A binder to this site on the peptidase M10 metallopeptidase domain-containing protein from the Terrabacteria group faces a mixed chemical problem. Acidic side chains and arginines, which are costly to strip of water, lie beside a nonpolar stretch of isoleucine and prolines. The binder is a nanobody, and each mutant is compared with the template, the best design up to that point. All structures and changes in binding described here are computed predictions, and none is measured.

Target sequence: MPATREKVRLHLKVLENPDIPIGKMVNAMSEVYSTAGLDVEIVSTETLNLPHLKDVDVGTCTMGNITDEQKELFEYRNNVNDNELTVYFVRSTIPPYNGCAAHPLQRPGAVVTRVASVWTLGHEIGHVLGLQHVNNNDQLMTGNGTGNITNPPPDLNSSEIDTMRNSQYTTPN

Starting nanobody: QVQLVESGGGLVQAGGSLRLSCAASGSTLSDYTTGWYRQAPGKQRELVAAITSSGKLYYADSVKGRFTLSRDNAKNTVYLQMNSLKPEDTAVYYCNVNKERDYWGQGTQVTVSS

Predicted structure:
């Protein structure tokens, strides 16, 4: 059966540039996602001047407990289509995570911090596409922090690949 | 090289107070989120308090109103003032800087006797 390639389309919203250049994070994500037959497309990049949201409160970073600051931040999605995702590059979260994929209903996206690893972008978008943590540092979705990934590039397993390709946020090429 | 040196731990009666200090070298604490974690035997390390570069504060619910985190930028030092201590506060307390990875101090033991 021929494999069909699909894509995930990202809009980047930059409040603070990460220490690792965004281009390197996108390339690292693309390397891993290619093994799932997924192309990563950057649709737009926009700088946001929102000093009060540079250190964003994400609470427990869970889908059921979206903070008021998360709600405000995720309103910044002009010209983002329903099947596209936003990524907000911020200075930090409170509590301090490297990223957070919790998002308001119907506003899919993630937050990535200044101190994120090169793998964090792909990891957080994996959550948006329906993936859960695993207890394995060789895999992109390790729950032990992407700074602890061993034997890079990290892996996606076949169940994860099926989940990503069945997401409403991955579309046919 | 980031180095974090904690001090101020010890044995104290319930209801008492301690002040933990963490002096840093190799990194400017005010540029990053810094704070304190604790770990009791057999438990996972948990975040106690953190302060961002902009000065936003976080406290775990279990310590809110009893603990105060502060930062002295001139001394490159963070403090944890721990009041109304309870036996359940007994743990090793670790200073933390959240940079490209988490950096940790050696830990300081806090023991609260009833």
């Amino acid at each position: 059966m021929p494999a069909t390639r699909e894509k995930v389309r990202l809009h980047l919203k930059v409040l603070e540039n990460p220490d690792i250049p965004i281009g390197k994070m996108v390339n690292a994500m693309s390397e891993v996602y290619s093994t799932a037959g997924l192309d990563v497309e950057i649709v737009s990049t926009e700088t946001l001047n929102l000093p009060h949201l540079k250190d964003v409160d994400v609470g427990t970073c869970t889908m059921g407990n979206i903070t008021d600051e998360q709600k405000e931040l995720f309103e910044y999605r002009n010209n983002v289509n329903d099947n596209e995702l936003t990524v907000y590059f911020v200075r930090s979260t409170i509590p301090p995570y490297n990223g957070c994929a919790a998002h308001p209903l119907q506003r899919p996206g993630a937050v990535v911090t200044r101190v994120a690893s090169v793998w964090t972008l792909g990891h957080e978008i994996g959550h948006v596409l329906g993936l859960q943590h695993v207890n394995n540092n060789d895999q992109l979705m390790t729950g032990n922090g992407t700074g602890n990934i061993t034997n890079p590039p990290p892996d996606l397993n076949s169940s994860e690949i099926d989940t990503m390709r069945n997401s409403q946020y991955t579309t046919p090429n | 090289q980031v180095q974090l040196v904690e001090s101020g731990g010890g044995l104290v009666q319930a209801g008492g107070s301690l002040r933990l200090s963490c002096a840093a070298s190799g990194s400017t604490l005010s540029d990053y989120t810094t704070g304190w974690y604790r770990q009791a035997p057999g438990k996972q390390r948990e975040l106690v308090a953190a302060i961002t570069s902009s000065g936003k504060l976080y406290y775990a619910d279990s310590v809110k109103g009893r603990f105060t985190l502060s930062r002295d930028n001139a001394k490159n030092t963070v403090y944890l003032q721990m009041n109304s201590l309870k036996p359940e506060d007994t743990a090793v307390y670790y200073c933390n800087v959240n940079k490209e990875r988490d950096y940790w101090g050696q830990g300081t033991q806090v023991t609260v006797s009833s």

Residues are numbered sequentially along each chain, without an antibody numbering scheme. In the starting model, CDR2 supplies most of the polar contacts: T52, S54 and K56 hydrogen-bond to target D55, S53 hydrogen-bonds to target R91, and K56 forms a salt bridge with target E69. Binder T33, L47, Y58 and N98 cover the target's I94, P95 and P96, while D31 and Y32 of CDR1 meet the target loop bearing R114 and V115.

The CDR1 mutant D31W/Y32F underperforms the starting design in silico by a wide margin. In the template, D31 makes a backbone hydrogen bond with target R114, and Y32 rests against target R114 and V115, whereas the mutant cannot be placed reliably. The bulky indole, the lost negative charge near an arginine or the missing tyrosine hydroxyl could each be responsible.

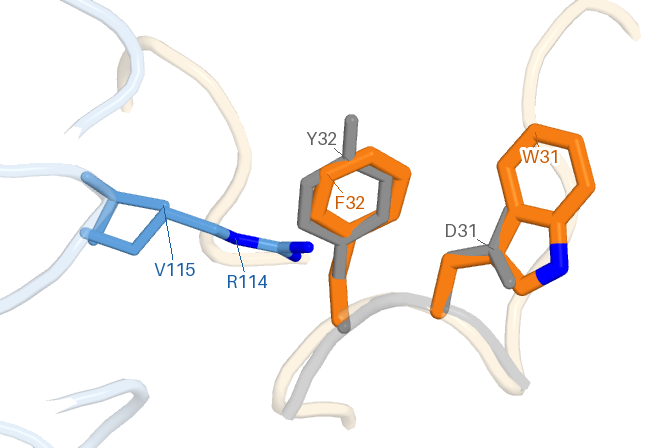
D31W and Y32F overlaid on the template pose, with old side chains in gray, new ones in orange and target R114 and V115 in blue. Throughout, dashed lines are the polar contacts of just the one model drawn; the text follows the consensus of the predictions, so the two can differ.

S53A with L57V, both in CDR2, outperforms the template in silico. Position 53 trades its hydrogen bond to target R91 for packing against that residue, and V57 grazes target I94, where leucine had no persistent contact. Binder A50 also gains contact with target P96, while binder Y32 loses target V115. A methyl group may suit the aliphatic part of the arginine, although the two mutations are not separated. Both are carried forward.

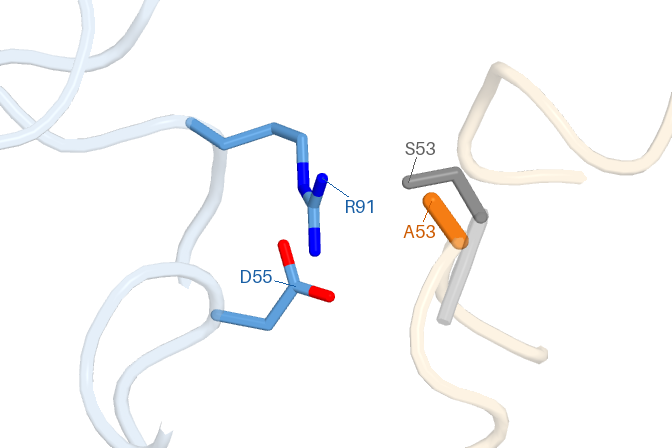
S53A beside target D55 and R91.

Combining Y32R in CDR1 with A50W in CDR2 gives a mutant that greatly underperforms in silico. The template sets Y32 against target R114 and A50 against target P96, but no dependable binding mode emerges for the mutant. Plausibly, one arginine repels the other, or tryptophan overfills a space suited to alanine.

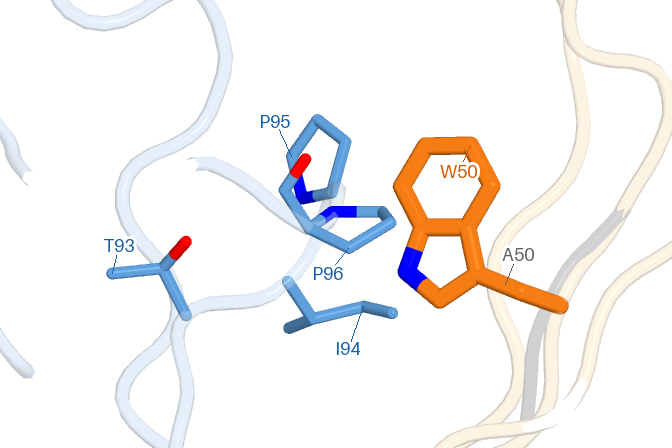
A50W superimposed on the template pose, near target T93, I94, P95 and P96.

The CDR2 pair A50D/K56R also underperforms heavily in silico. Beforehand, A50 touches target P96, and K56 bonds to the backbone of target H52 and D55 while pairing with target E69. Afterwards the docking is uncertain. Burying a carboxylate against proline is likely to be costly, and arginine may keep the charge of lysine without reproducing its geometry.

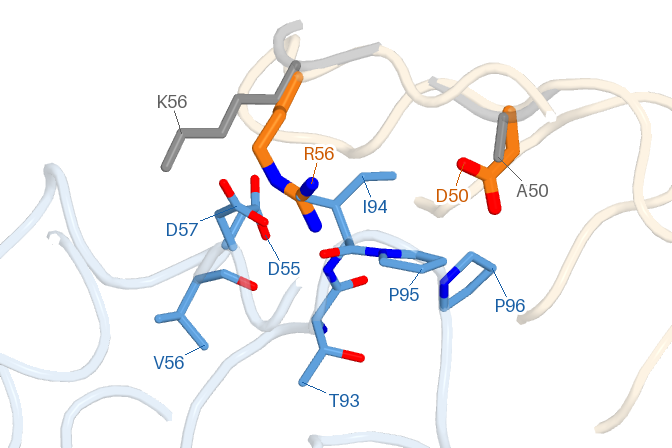
A50D and K56R laid onto the template pose, with target D55, I94 and P96 among the residues drawn.

With the single CDR3 mutation D102S, the nanobody markedly underperforms the template in silico. D102 has no stable contact with the target, yet the serine mutant lacks a well-defined pose. The contacts do not explain this result.

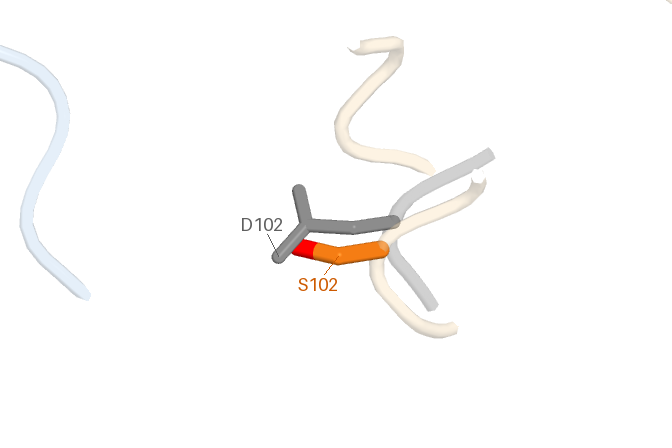
D102S, with no target residue close enough to draw.

T52S in CDR2 and N98L in CDR3 together outperform the template in silico. S52 retains the hydrogen bond and packing with target D55 but gives up threonine's contact with target I94. L98 packs against target V115, which asparagine only brushed. A better hydrophobic match to valine is a reasonable explanation, though either mutation could contribute. This mutant becomes the template.

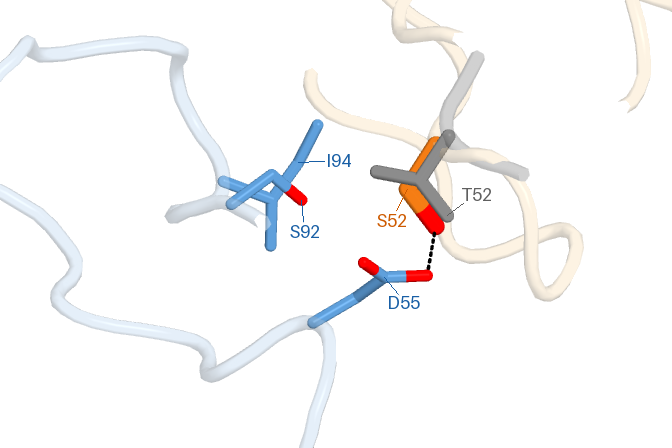
T52S near target D55, S92 and I94.

In silico, the CDR2 mutant K56H underperforms by a large margin. Lysine links the backbone of target H52 and D55 with the carboxylate of target E69, and with histidine the complex is no longer predicted with confidence. Being shorter and mostly neutral, histidine probably cannot sustain this network.

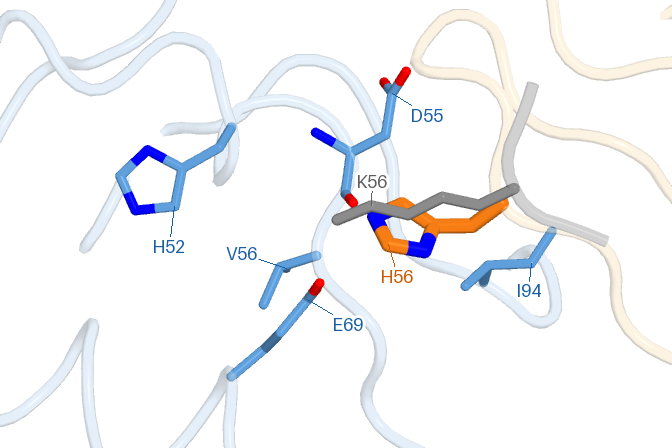
K56H overlaid on the template pose, near target H52, D55 and E69.

L98M in CDR3 performs on a par with the template in silico. Methionine lies against target V115 just as leucine does, suggesting that either nonpolar side chain serves here. Leucine is retained.

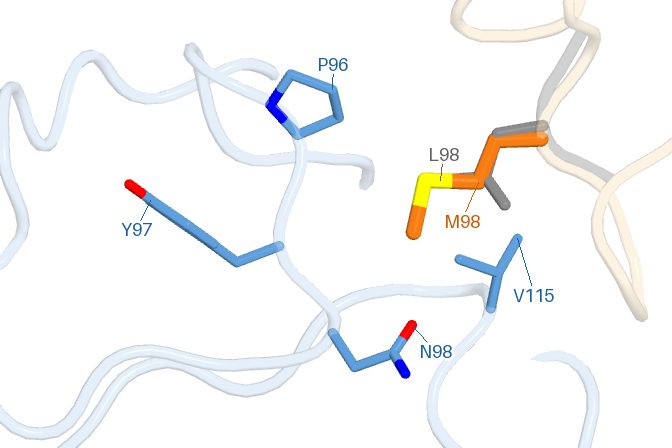
Binder L98M with the target's P96, Y97, N98 and V115.

Mutating adjacent CDR2 residues, A53G and S54N, makes the design strongly underperform in silico. In the template, A53 contacts target R91, and S54 holds target D55 through hydrogen bonds involving both backbone and side chain. The mutant has no reliable placement. Glycine removes the packing methyl and may loosen the loop, while asparagine may be too long for the bonds that serine makes.

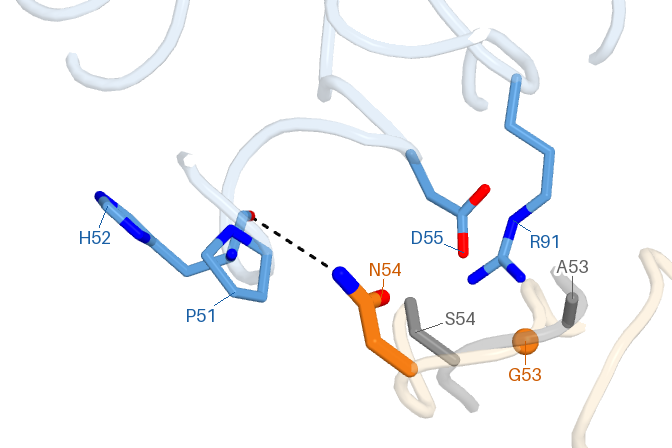
A53G and S54N beside target P51, H52, D55 and R91.

A53S/K56R, again in CDR2, substantially underperforms in silico. The packing of A53 on target R91 and the K56 network with target H52, D55 and E69 give way to an uncertain pose. Because serine at 53 is compatible with the starting complex, suspicion falls on arginine, although it is not tested alone.

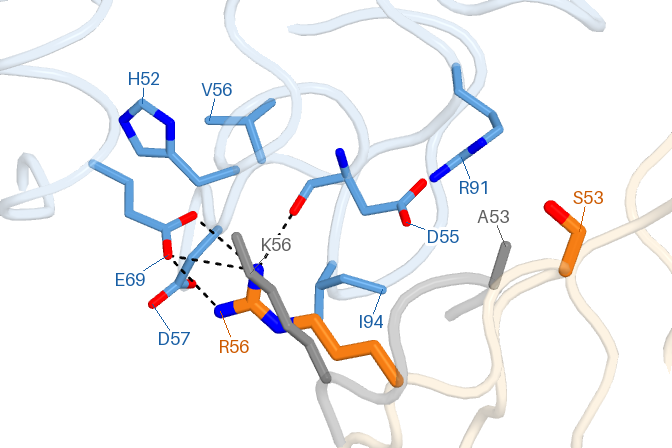
A53S and K56R with target residues including H52, D55, E69 and R91.

The CDR2 mutant S52E/S54D underperforms the template severely in silico. Both serines hydrogen-bond to target D55, and their replacement leaves no trustworthy binding mode. Two carboxylates in place of hydroxyl donors would be expected to repel that aspartate.

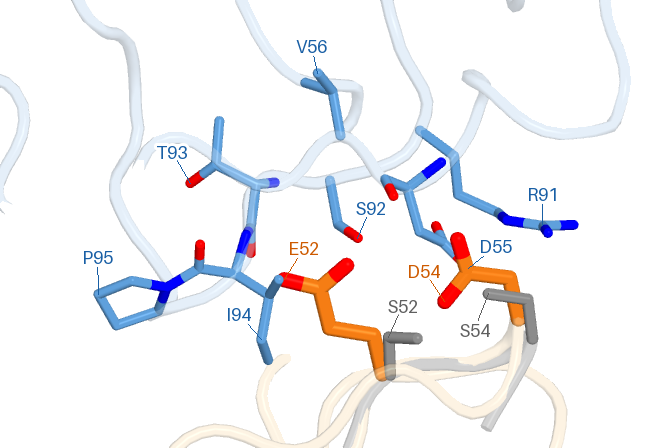
S52E and S54D superimposed on the template pose, near target D55, R91 and I94.

Pairing K99R with D102S in CDR3 yields a mutant that outperforms in silico. Residue 99 only skims target V115, whether lysine or arginine, and residue 102 still has no lasting contact, so the interface offers no clear reason. D102S alone is strongly unfavorable on an earlier template, which suggests that its effect depends on R99 or on the intervening T52S and N98L. Both mutations enter the template.

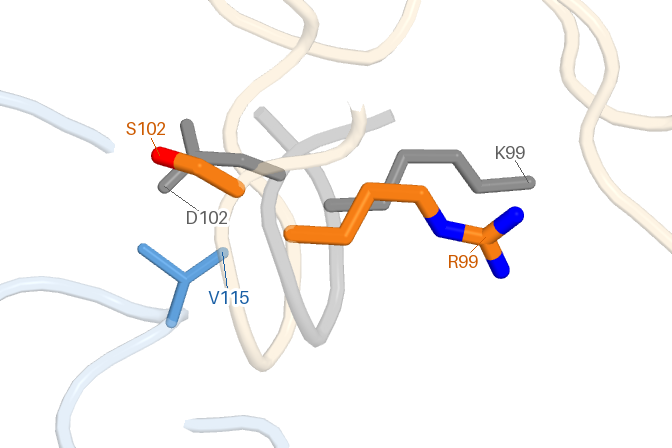
K99R and D102S with target V115.

Y32D in CDR1, combined with K56Y in CDR2, sharply underperforms in silico. The template packs Y32 against target R114 and V115 and ties K56 to target H52, D55 and E69, while the mutant settles into no convincing pose. Aspartate lacks the ring that covers the target loop, and tyrosine cannot form the salt bridge, so either loss could account for the result.

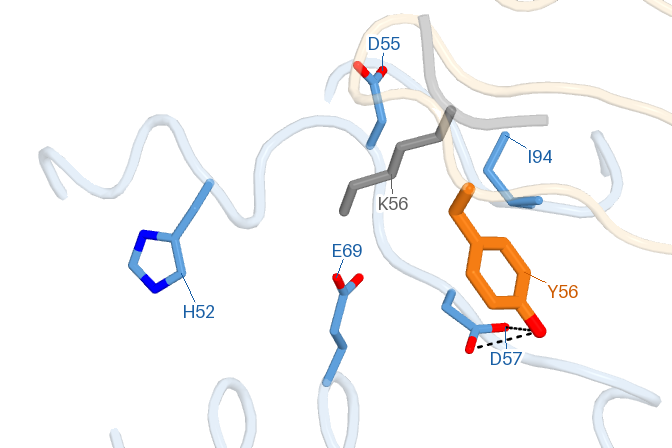
K56Y near target H52, D55, D57, E69 and I94.

T34S, in CDR1, outperforms the template in silico and is kept. Neither threonine nor serine contacts the target consistently. Removing the methyl group might adjust how neighboring binder residues Y32 and T33 are presented, but that is conjecture.

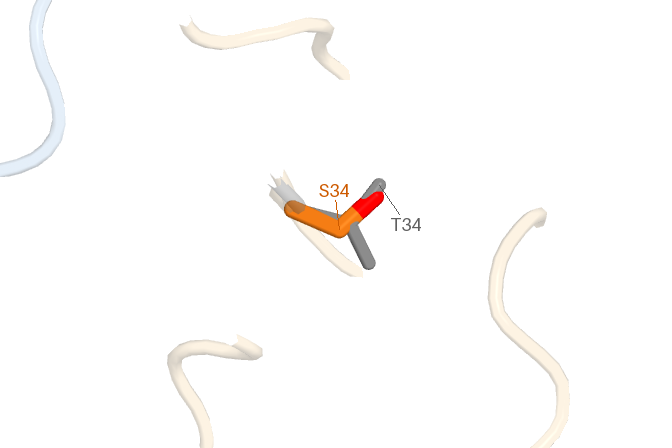
T34S, with no target residue near enough to show.

The CDR1 mutation Y32H underperforms in silico. Tyrosine packs against target R114 and V115, whereas histidine instead hydrogen-bonds to R114, and binder L98 loses the contact it makes with target P96 in this template. The new polar bond apparently does not repay the lost packing.

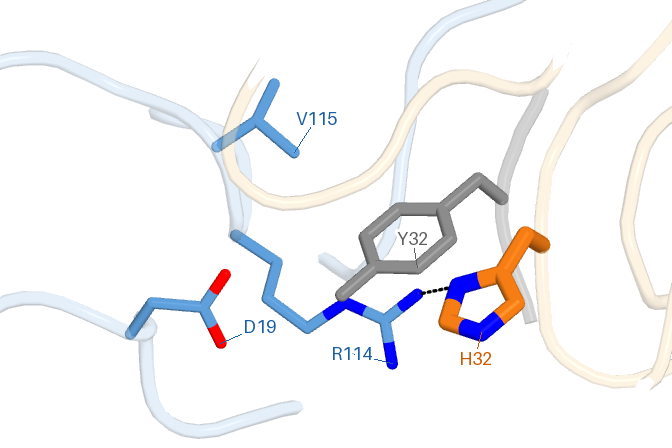
Y32H near target D19, R114 and V115.

V57L in CDR2 and R99K in CDR3, which restore two starting residues, together underperform the template in silico. L57 brushes target I94, where valine now has no persistent contact, and residue 99 remains at the edge of target V115. These marginal contacts do not explain the difference.

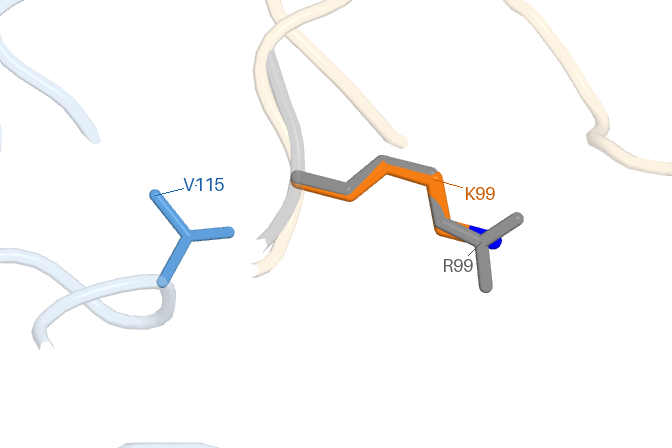
R99K beside target V115.

The best design overall carries T34S, T52S, S53A, L57V, N98L, K99R and D102S. It far outperforms the starting nanobody in silico, and its interface is predicted with confidence.

Final nanobody: QVQLVESGGGLVQAGGSLRLSCAASGSTLSDYTSGWYRQAPGKQRELVAAISASGKVYYADSVKGRFTLSRDNAKNTVYLQMNSLKPEDTAVYYCNVLRERSYWGQGTQVTVSS

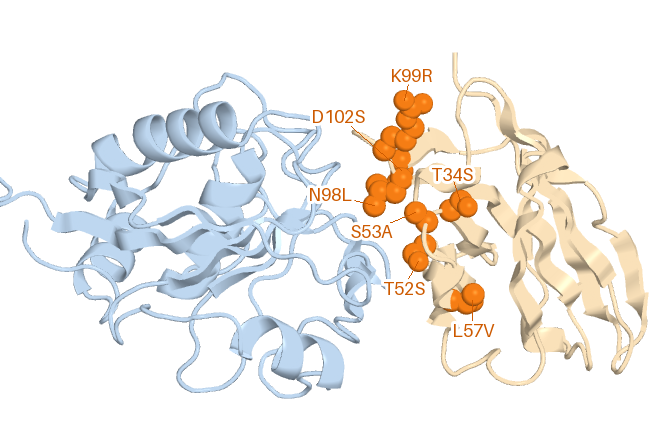
The whole final complex, with the target in pale blue, the binder in pale orange and side chains that differ from the start as orange spheres.

The predictions favor a binder anchored by CDR2, with small hydroxyl side chains at 52 and 54 to bond to target D55, and lysine at 56 to reach target E69 and the backbone of target H52 and D55. Around this polar core they favor close packing: alanine at 53 against target R91, T33 and A50 against target P96, and Y58 over target I94 and P95. Toward target R114 and V115, the preferred arrangement keeps D31 and Y32 and places leucine or methionine at binder position 98. S34, V57, R99 and S102 belong to the favored combination despite having little or no target contact. Replacing K56 or Y32 is best avoided, as every mutant that does so underperforms in silico. Acidic side chains facing target D55, and bulk or charge at binder position 50, also appear unfavorable, although that evidence comes only from paired mutations.